# Fitting a minibinder to shikimate kinase

The starting design is a helical minibinder of 81 residues that rests against shikimate kinase through helices 1, 3 and 4 and the adjoining loops. None of the binders here has been made or tested, so every structure and binding effect is a prediction.

Target sequence: MAKNKPVVVVGLMGSGKSTAGRLISEALGVPLTDSDPYLMERHGGTAAEIAAREGARALHRYEAEHVLHELAGEPKVIAAAASTVEDPRVREALRDALVVWVDADDEVLARRMRSGDHRPGFSPAAMRARRERYFREVADLRCDVGVLTPEQVRDAVLREMGLPAADPS

Starting binder sequence: PTEEQEEEVERLVRAFLQIVRRIREEHGAGNISLLEQFKLALAEGVFPHLTPEQLEQAVEMGRTFESENDMLDLAVWLAEQ

Structure prediction before any mutation:
């Protein structure tokens, strides 16, 4: 039963979600899914094509639908588009998954903000803070990829699931 | 945010995507990086509400792009500012 729990990887752009998701998928022997193929199959386009055609709000709704759809199916690794945690339906559904937050650069930016370096709300830190609250709310495991390798992220996930570390070869 | 604000965001994002599409056509899709497409689109003034300093910061944020979705996500956020 340990391998029957879905794993959802969340994080901002540039966080390495896809790499971490692939390694976890390989170690668990389950499929990896992300929104791009889902959007193409179900909505007939890439994210950019859908946004141009139907608007960014429609795209974000379809990205949330991807996560909800995959959570309702067989256990797998889901690399979730960063926007999806803003949807309260997604946050509720994530309670049934192991949620892995792949966190890059957030601690450095958070420390700069806490130190009283008050730049106006236009920065990587401001963009990250908007969603960081939701990642923190849903995450079961936070992996700082500034110090962890992708393999260490994989092994941390396996350990959280009560599974042995992956074979290096 | 009002309906007018949301419609303006969608208009700006659509304009951004049209510009990126044209840039790809001019350069060939395999010959230009996502970051360079983004930089060229910003240089066309698609987000007139952003200052030169804000545009420089947006380019720096774009150095982390791993996919077109990353670029789109940033463009939406920029349009909302």
């Amino acid at each position: 039963m340990a391998k029957n729990k879905p794993v959802v990887v969340v994080g901002l752009m540039g966080s390495g979600k896809s790499t971490a998701g692939r390694l976890i998928s390989e170690a668990l022997g389950v499929p990896l899914t992300d929104s791009d193929p889902y959007l193409m199959e179900r909505h007939g386009g890439t994210a950019a094509e859908i946004a141009a055609r139907e608007g960014a709000r429609a795209l974000h709704r379809y990205e949330a639908e991807h996560v909800l759809h995959e959570l309702a199916g067989e256990p797998k690794v889901i690399a979730a588009a960063a926007s999806t945690v803003e949807d309260p339906r997604v946050r509720e559904a994530l309670r049934d998954a192991l949620v892995v937050w792949v966190d890059a650069d957030d601690e450095v930016l958070a420390r700069r903000m806490r130190s009283g370096d008050h730049r106006p709300g236009f920065s990587p830190a401001a963009m990250r803070a908007r969603r960081e609250r939701y990642f923190r709310e849903v995450a079961d495991l936070r992996c700082d990829v500034g110090v962890l390798t992708p393999e260490q992220v994989r092994d941390a996930v396996l350990r959280e699931m009560g599974l042995p570390a992956a074979d290096p070869s | 945010p009002t309906e007018e604000q949301e419609e303006e965001v969608e208009r700006l994002v659509r304009a951004f995507l049209q510009i990126v599409r044209r840039i790809r056509e001019e350069h060939g899709a395999g010959n230009i990086s996502l970051l360079e497409q983004f930089k060229l689109a910003l240089a066309e003034g698609v987000f007139p509400h952003l200052t030169p300093e804000q545009l420089e910061q947006a380019v720096e944020m774009g150095r982390t792009f791993e996919s077109e979705n990353d670029m789109l996500d940033l463009a939406v956020w920029l349009a909302e500012q």

The binder's helix 1 lies along the target's alanine-rich stretch from A48 to R57. Binder residues L50, Q54, Q57, W77, L78 and Q81 gather around target F122, while binder F65 and E66 meet the target loop holding M13 and G14. Salt bridges join binder E6, D73 and E80 to target R57, R131 and R130, respectively.

Each trial edits the working design, the best binder so far, and is compared with it.

## Helices 1 and 4 and their neighbours

Is a variant with E to D at position 68 and L to F at position 72 predicted to bind more tightly than the starting design? No, far less tightly. Originally, binder E68 rests on target A48, and binder L72 fits against target A47, A51 and L59. The variant cannot be placed reliably on the target. A shorter acid might lose reach, or a ring might crowd the alanines, but the trial cannot separate these possibilities. Both edits are dropped.

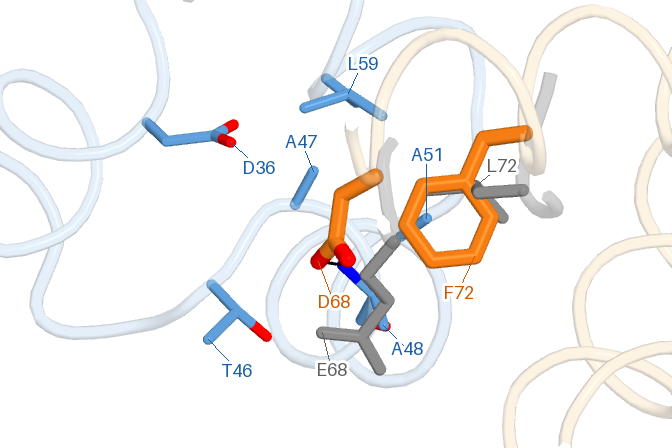
L to F at position 72 and E to D at position 68, with old side chains gray, new ones orange, and target D36, T46, A47, A48, A51 and L59 blue. Dashes in these pictures mark polar contacts in a single prediction; the description keeps to bonds found in a majority of the models.

Does E to Y at position 10 make a better predicted binder? No, a worse one. Binder E10 touches target G55 and A56 and hydrogen-bonds to the backbone of A56 and R57. With tyrosine, the binder's placement is too uncertain to tell what replaces those contacts, so the cause remains open. The starting design stays.

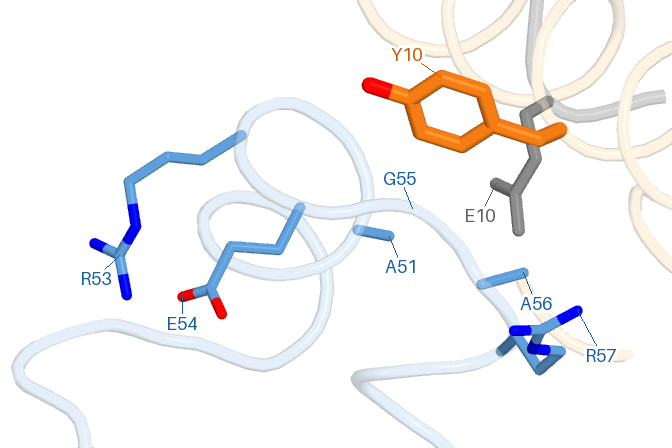
E to Y at position 10, beside target G55, A56 and R57.

Is pairing E to K at position 10 with T to L at position 64 harmful or helpful to the modelled complex? Helpful. Binder K10 gives up the glutamate's backbone hydrogen bonds and lies against target E54 and G55, where a positive charge may suit the nearby acid. Binder T64 only grazed target M13 and G14, whereas L64 settles against M13 and L109, plausibly burying more nonpolar surface. Neither edit can claim the gain alone, and both enter the working design.

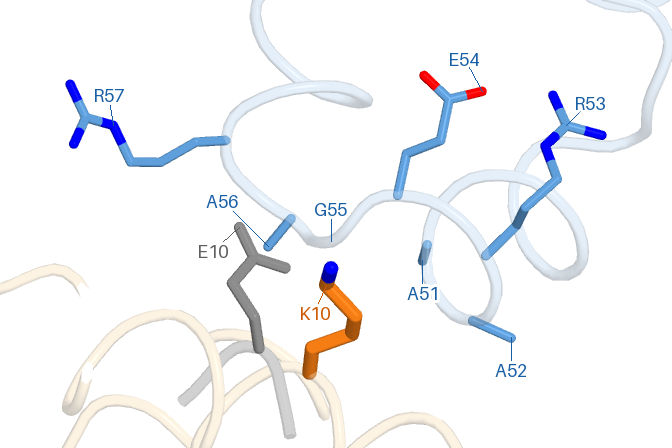
E to K at position 10, with target E54, G55, A56 and R57.

Would a variant with L to F at position 17 and T to I at position 51 be expected to bind less well than the working design? Yes, less well. Binder L17 touches only target A48, and F17 adds A51 and A52, but binder L72 loses target A47 and A51. Binder position 51 makes no lasting contact either way. The ring may push the neighbouring helix off its site, though an indirect effect of the isoleucine is also possible. Neither edit is kept.

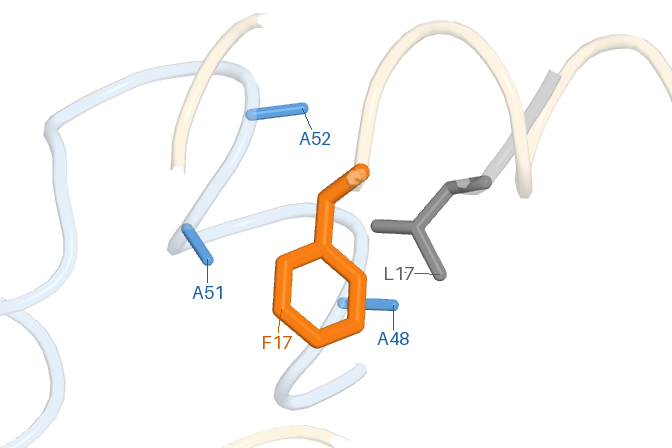
L to F at position 17, facing target A48, A51 and A52.

With L to V at position 72 and W to F at position 77, is the binder predicted to hold the target more tightly? No, about as tightly. Binder V72 keeps target A51 and L59 but lets go of A47. Binder F77 retains the tryptophan's contacts with target F122 and M127 and adds A126. The edits could each be neutral, or they could cancel. The working design is unchanged.

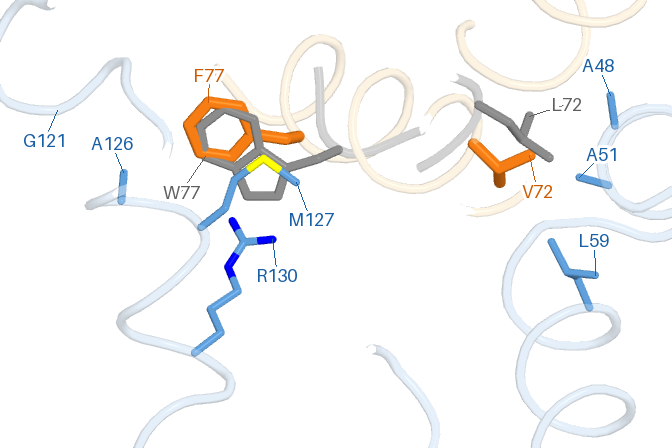
W to F at position 77 and L to V at position 72, with target A51, L59, A126 and M127.

## Nonpolar contacts at target M13 and A51

Does L to Y at position 64 improve predicted binding? No, it weakens it. Binder L64 lies against target M13 and L109. Y64 loses both contacts and instead makes a backbone-to-backbone hydrogen bond with target G14, which does not use the ring. This nonpolar patch seems to suit leucine better than a longer, polar-tipped aromatic, and L64 stays.

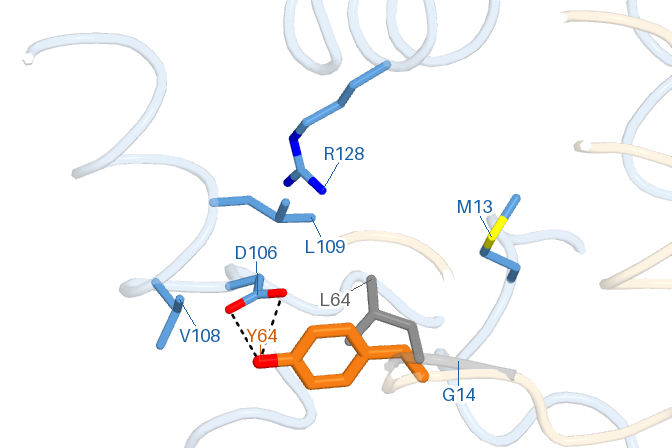
L to Y at position 64, near target M13, G14 and L109.

Is L to V at position 72, on its own, harmful or helpful to the predicted complex? Helpful. Binder V72 trades target A47 for A48 while keeping A51 and L59. Elsewhere, binder E68 gains a hydrogen bond to target T46, and binder L64 reaches target G14 and M113, so the smaller side chain may let the binder seat more closely. V72 is carried forward. Since the earlier pair was neutral, phenylalanine at position 77 probably offset this benefit.

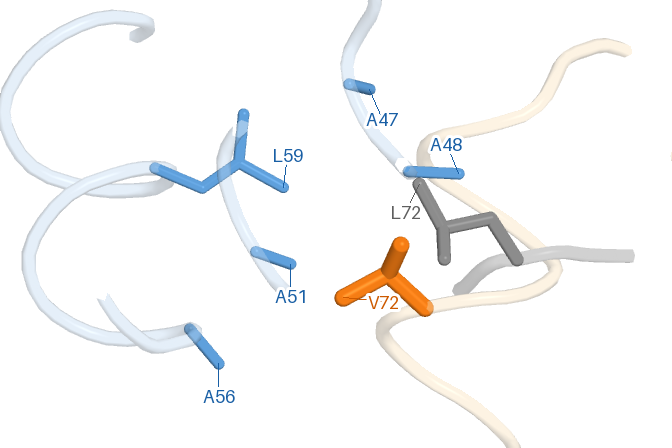
L to V at position 72, among target A47, A48, A51, A56 and L59.

Would L to M at position 17 be expected to weaken binding? No, it would strengthen it. In this working design, binder L17 touches target A51 and A52, and M17 covers A48 as well. Binder Q18 also comes to rest on target A52. A flexible, unbranched methionine can plausibly follow the shallow alanine surface better than leucine can. M17 joins the working design.

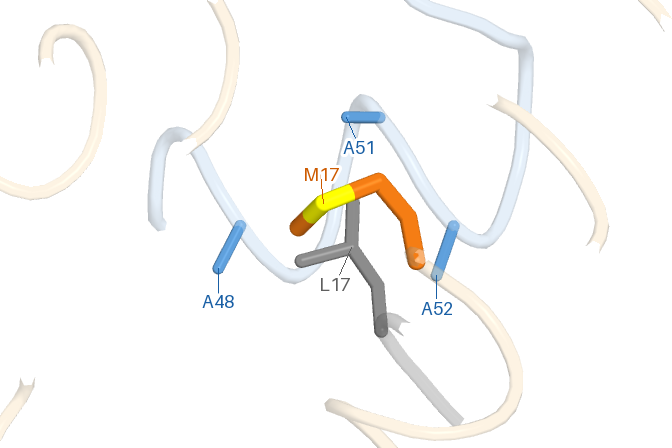
L to M at position 17, alongside target A48, A51 and A52.

## The two ends of helix 4

Is the variant with E to L at position 68 predicted to bind more tightly than the working design? No, far less tightly. Binder E68 hydrogen-bonds to target T46 and the backbone of A47 and A48, whereas L68 merely brushes T46. These target residues lie at the start of a helix, where backbone NH groups are typically exposed. Leucine's side chain cannot accept their hydrogen bonds, which likely explains the loss. E68 stays.

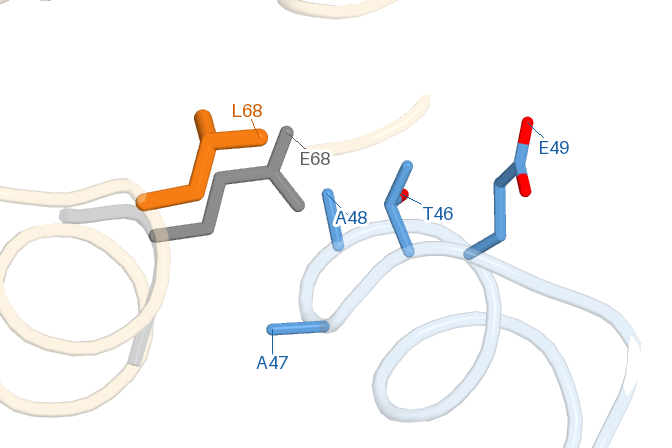
E to L at position 68, next to target T46, A47, A48 and E49.

Does Q to I at position 81 make a better binder in the prediction? No, a worse one. Both side chains touch target F122, but with isoleucine present, binder L50 loses its own contact with that ring. The branched residue may disturb the cluster, even though a nonpolar group looks a natural partner for phenylalanine. Q81 is retained.

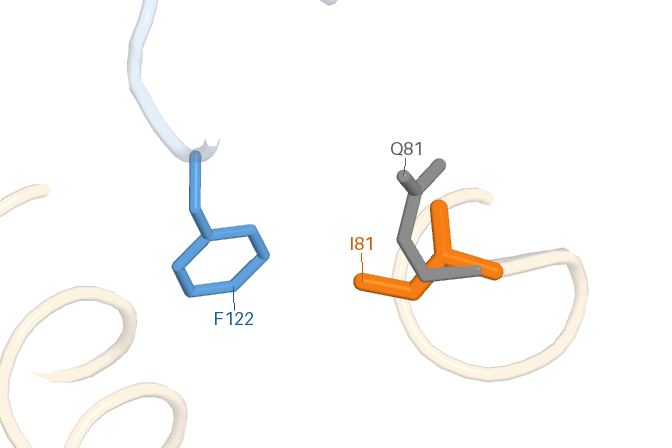
Q to I at position 81, beside target F122.

Is E to Q at position 66 harmful or helpful to the computed complex? Very harmful. Binder E66 sits against target G14 and hydrogen-bonds to the backbone of G16, while Q66 only skims target G14 through K17. Glycine-rich loops like this one often cradle anions with their backbone NH groups. Glutamine is nearly the same shape as glutamate, so the missing charge is the likely cause. The edit is discarded.

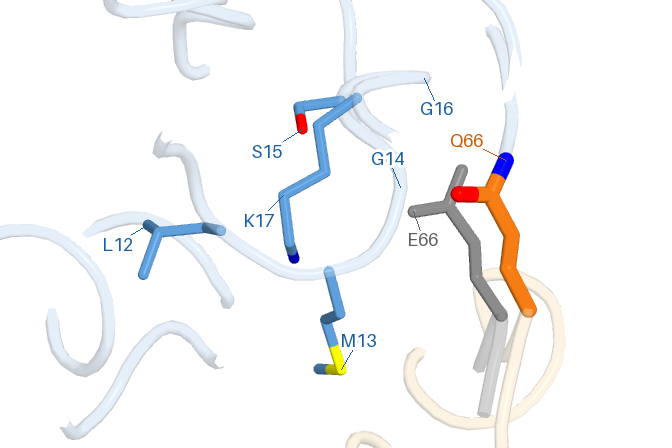
E to Q at position 66, at the target stretch from L12 to K17.

Would a variant with F to W at position 65 and L to W at position 78 be predicted to bind less well? Yes, far less well. Binder F65 leans on target M13, which W65 hardly reaches. Binder L78 meets target F122, while W78 finds no consistent partner on the target. The bulky rings may not fit, and altered helix 1 contacts suggest that the binder shifts. Either edit could be responsible, and both are dropped.

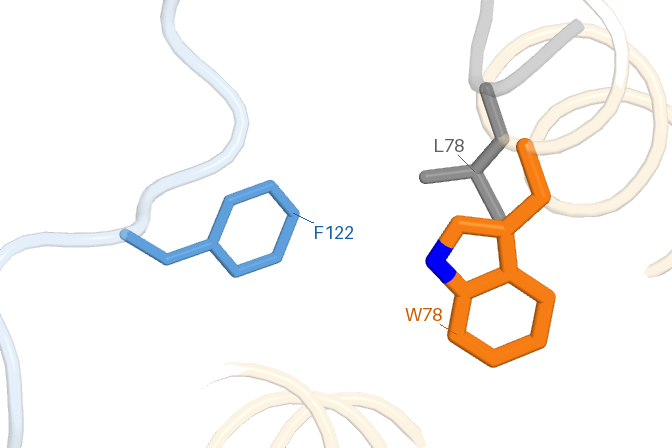
L to W at position 78, with target F122.

Does E to A at position 66 give tighter predicted binding? No, much weaker. Alanine has neither the charge nor the reach that binder E66 brings to target G14 and G16. The variant has no dependable placement, so its contacts cannot be read, but the outcome agrees with the glutamine trial in suggesting that this loop favors an acid. E66 remains.

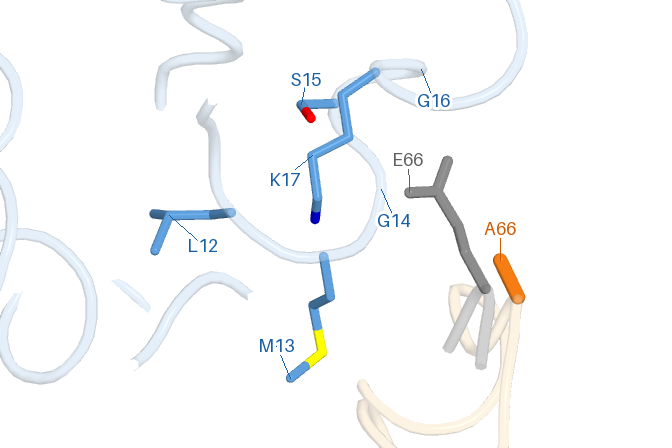
E to A at position 66, near target G14, S15, G16 and K17.

Does W to L at position 77 make this a better predicted binder? No, a worse one. Binder W77 spans target F122, A126 and M127, whereas L77 misses A126, and contacts along helix 1 rearrange. Phenylalanine reached A126 and still seemed to carry a cost, so the broad tryptophan surface may matter more than that single contact. W77 is kept.

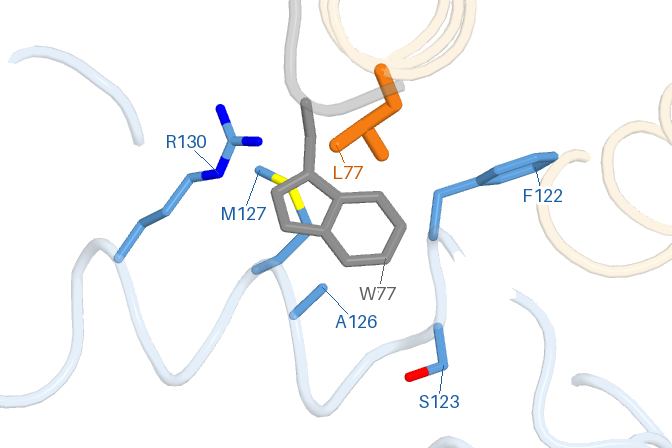
W to L at position 77, facing target F122, A126 and M127.

Is E to S at position 68 harmful or helpful to the modelled complex? Neither; it is roughly neutral. Binder S68 loses the hydrogen bond to target T46 but still bonds to the backbone of A47 and A48 and rests on A48. Set beside the leucine result, this suggests that the site needs an oxygen for those backbone groups more than it needs a charge. The working design keeps E68.

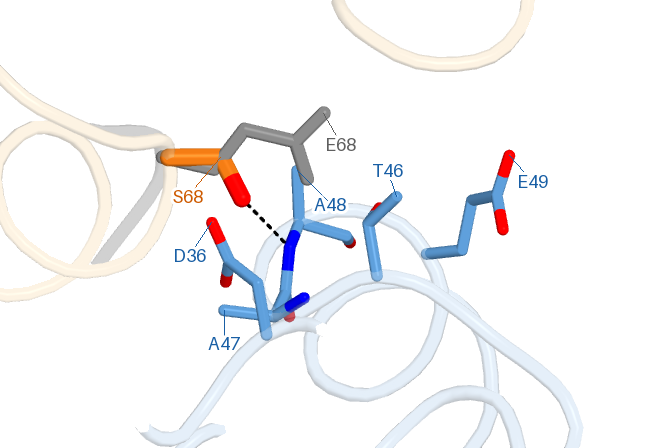
E to S at position 68, with target T46, A47 and A48.

## Helix 1 over target A48 and A52

Would M to W at position 17 be expected to make the binder hold less well? Yes, far less well. Binder M17 covers target A48, A51 and A52, but W17 touches only A48, and binder R14 loses target E54. A rigid ring probably fits this surface poorly, which is also consistent with the earlier variant carrying phenylalanine here. M17 stays.

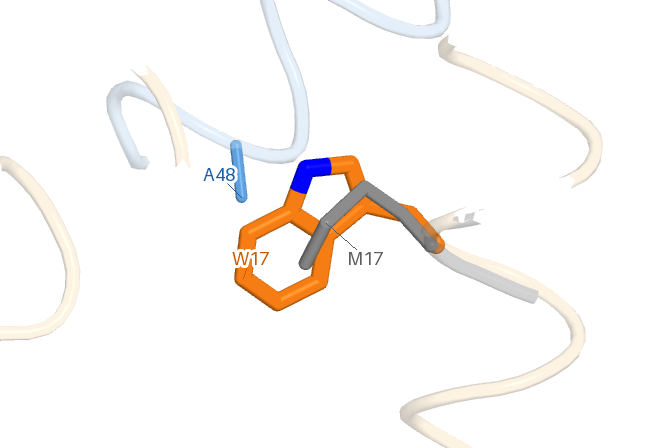
M to W at position 17 near target A48, with the old binder laid onto the new pose.

Is the variant with R to V at position 21 predicted to bind more tightly than the working design? Yes, more tightly. Binder R21 touches only target A52, while V21 nestles against A48, E49 and A52. Binder R24 also gains a hydrogen bond to target T46. A compact nonpolar side chain seems to match the alanine surface better than a long charged one, extending the patch beside binder M17. V21 is carried forward.

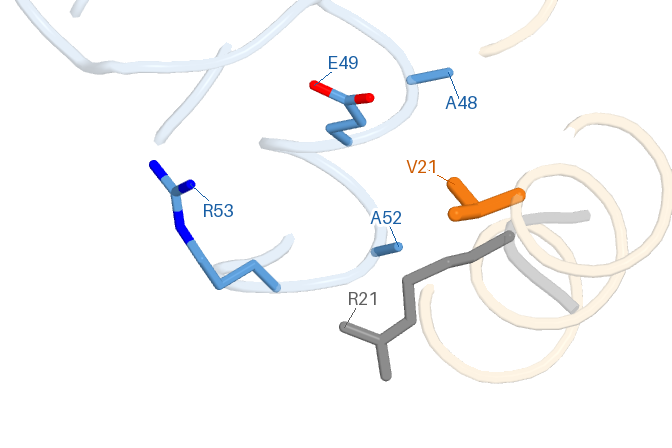
R to V at position 21, against target A48, E49, A52 and R53.

## The interface as a whole

The best design overall carries E to K at position 10, L to M at position 17, R to V at position 21, T to L at position 64 and L to V at position 72. It is predicted to bind far better than the start, and its interface is modelled with confidence.

Final binder sequence: PTEEQEEEVKRLVRAFMQIVVRIREEHGAGNISLLEQFKLALAEGVFPHLTPEQLEQAVEMGRLFESENDMVDLAVWLAEQ

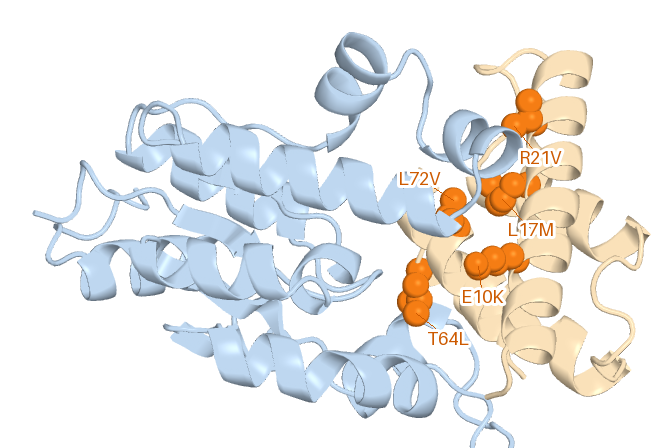
The whole final complex, with the target pale blue, the binder pale orange, and side chains that differ from the start as orange spheres.

Against the target's alanine-rich helix, the predictions favor small or flexible nonpolar side chains: methionine at binder position 17 and valine at 21 and 72. They also favor leucine over tyrosine at binder position 64, beside target M13 and L109. The case for binder K10 is less clear, since it arrives together with L64 and ends up near the like charge of target R57.

The target's backbone calls for polar partners. The predictions favor glutamate at binder position 66 for the glycine-rich loop, and glutamate or serine at binder position 68 for target A47 and A48. Around target F122 they favor keeping binder W77 and Q81. Binder F65 and L78, edited only as a pair, are also worth preserving, while the salt bridges of binder D73 and E80 persist without being probed.

The choices to avoid, as far as the predictions go, are a neutral residue at binder position 66, a nonpolar one at 68, a smaller one at 77, isoleucine at 81, and added aromatic bulk, which accompanies weaker predicted binding wherever it is tried.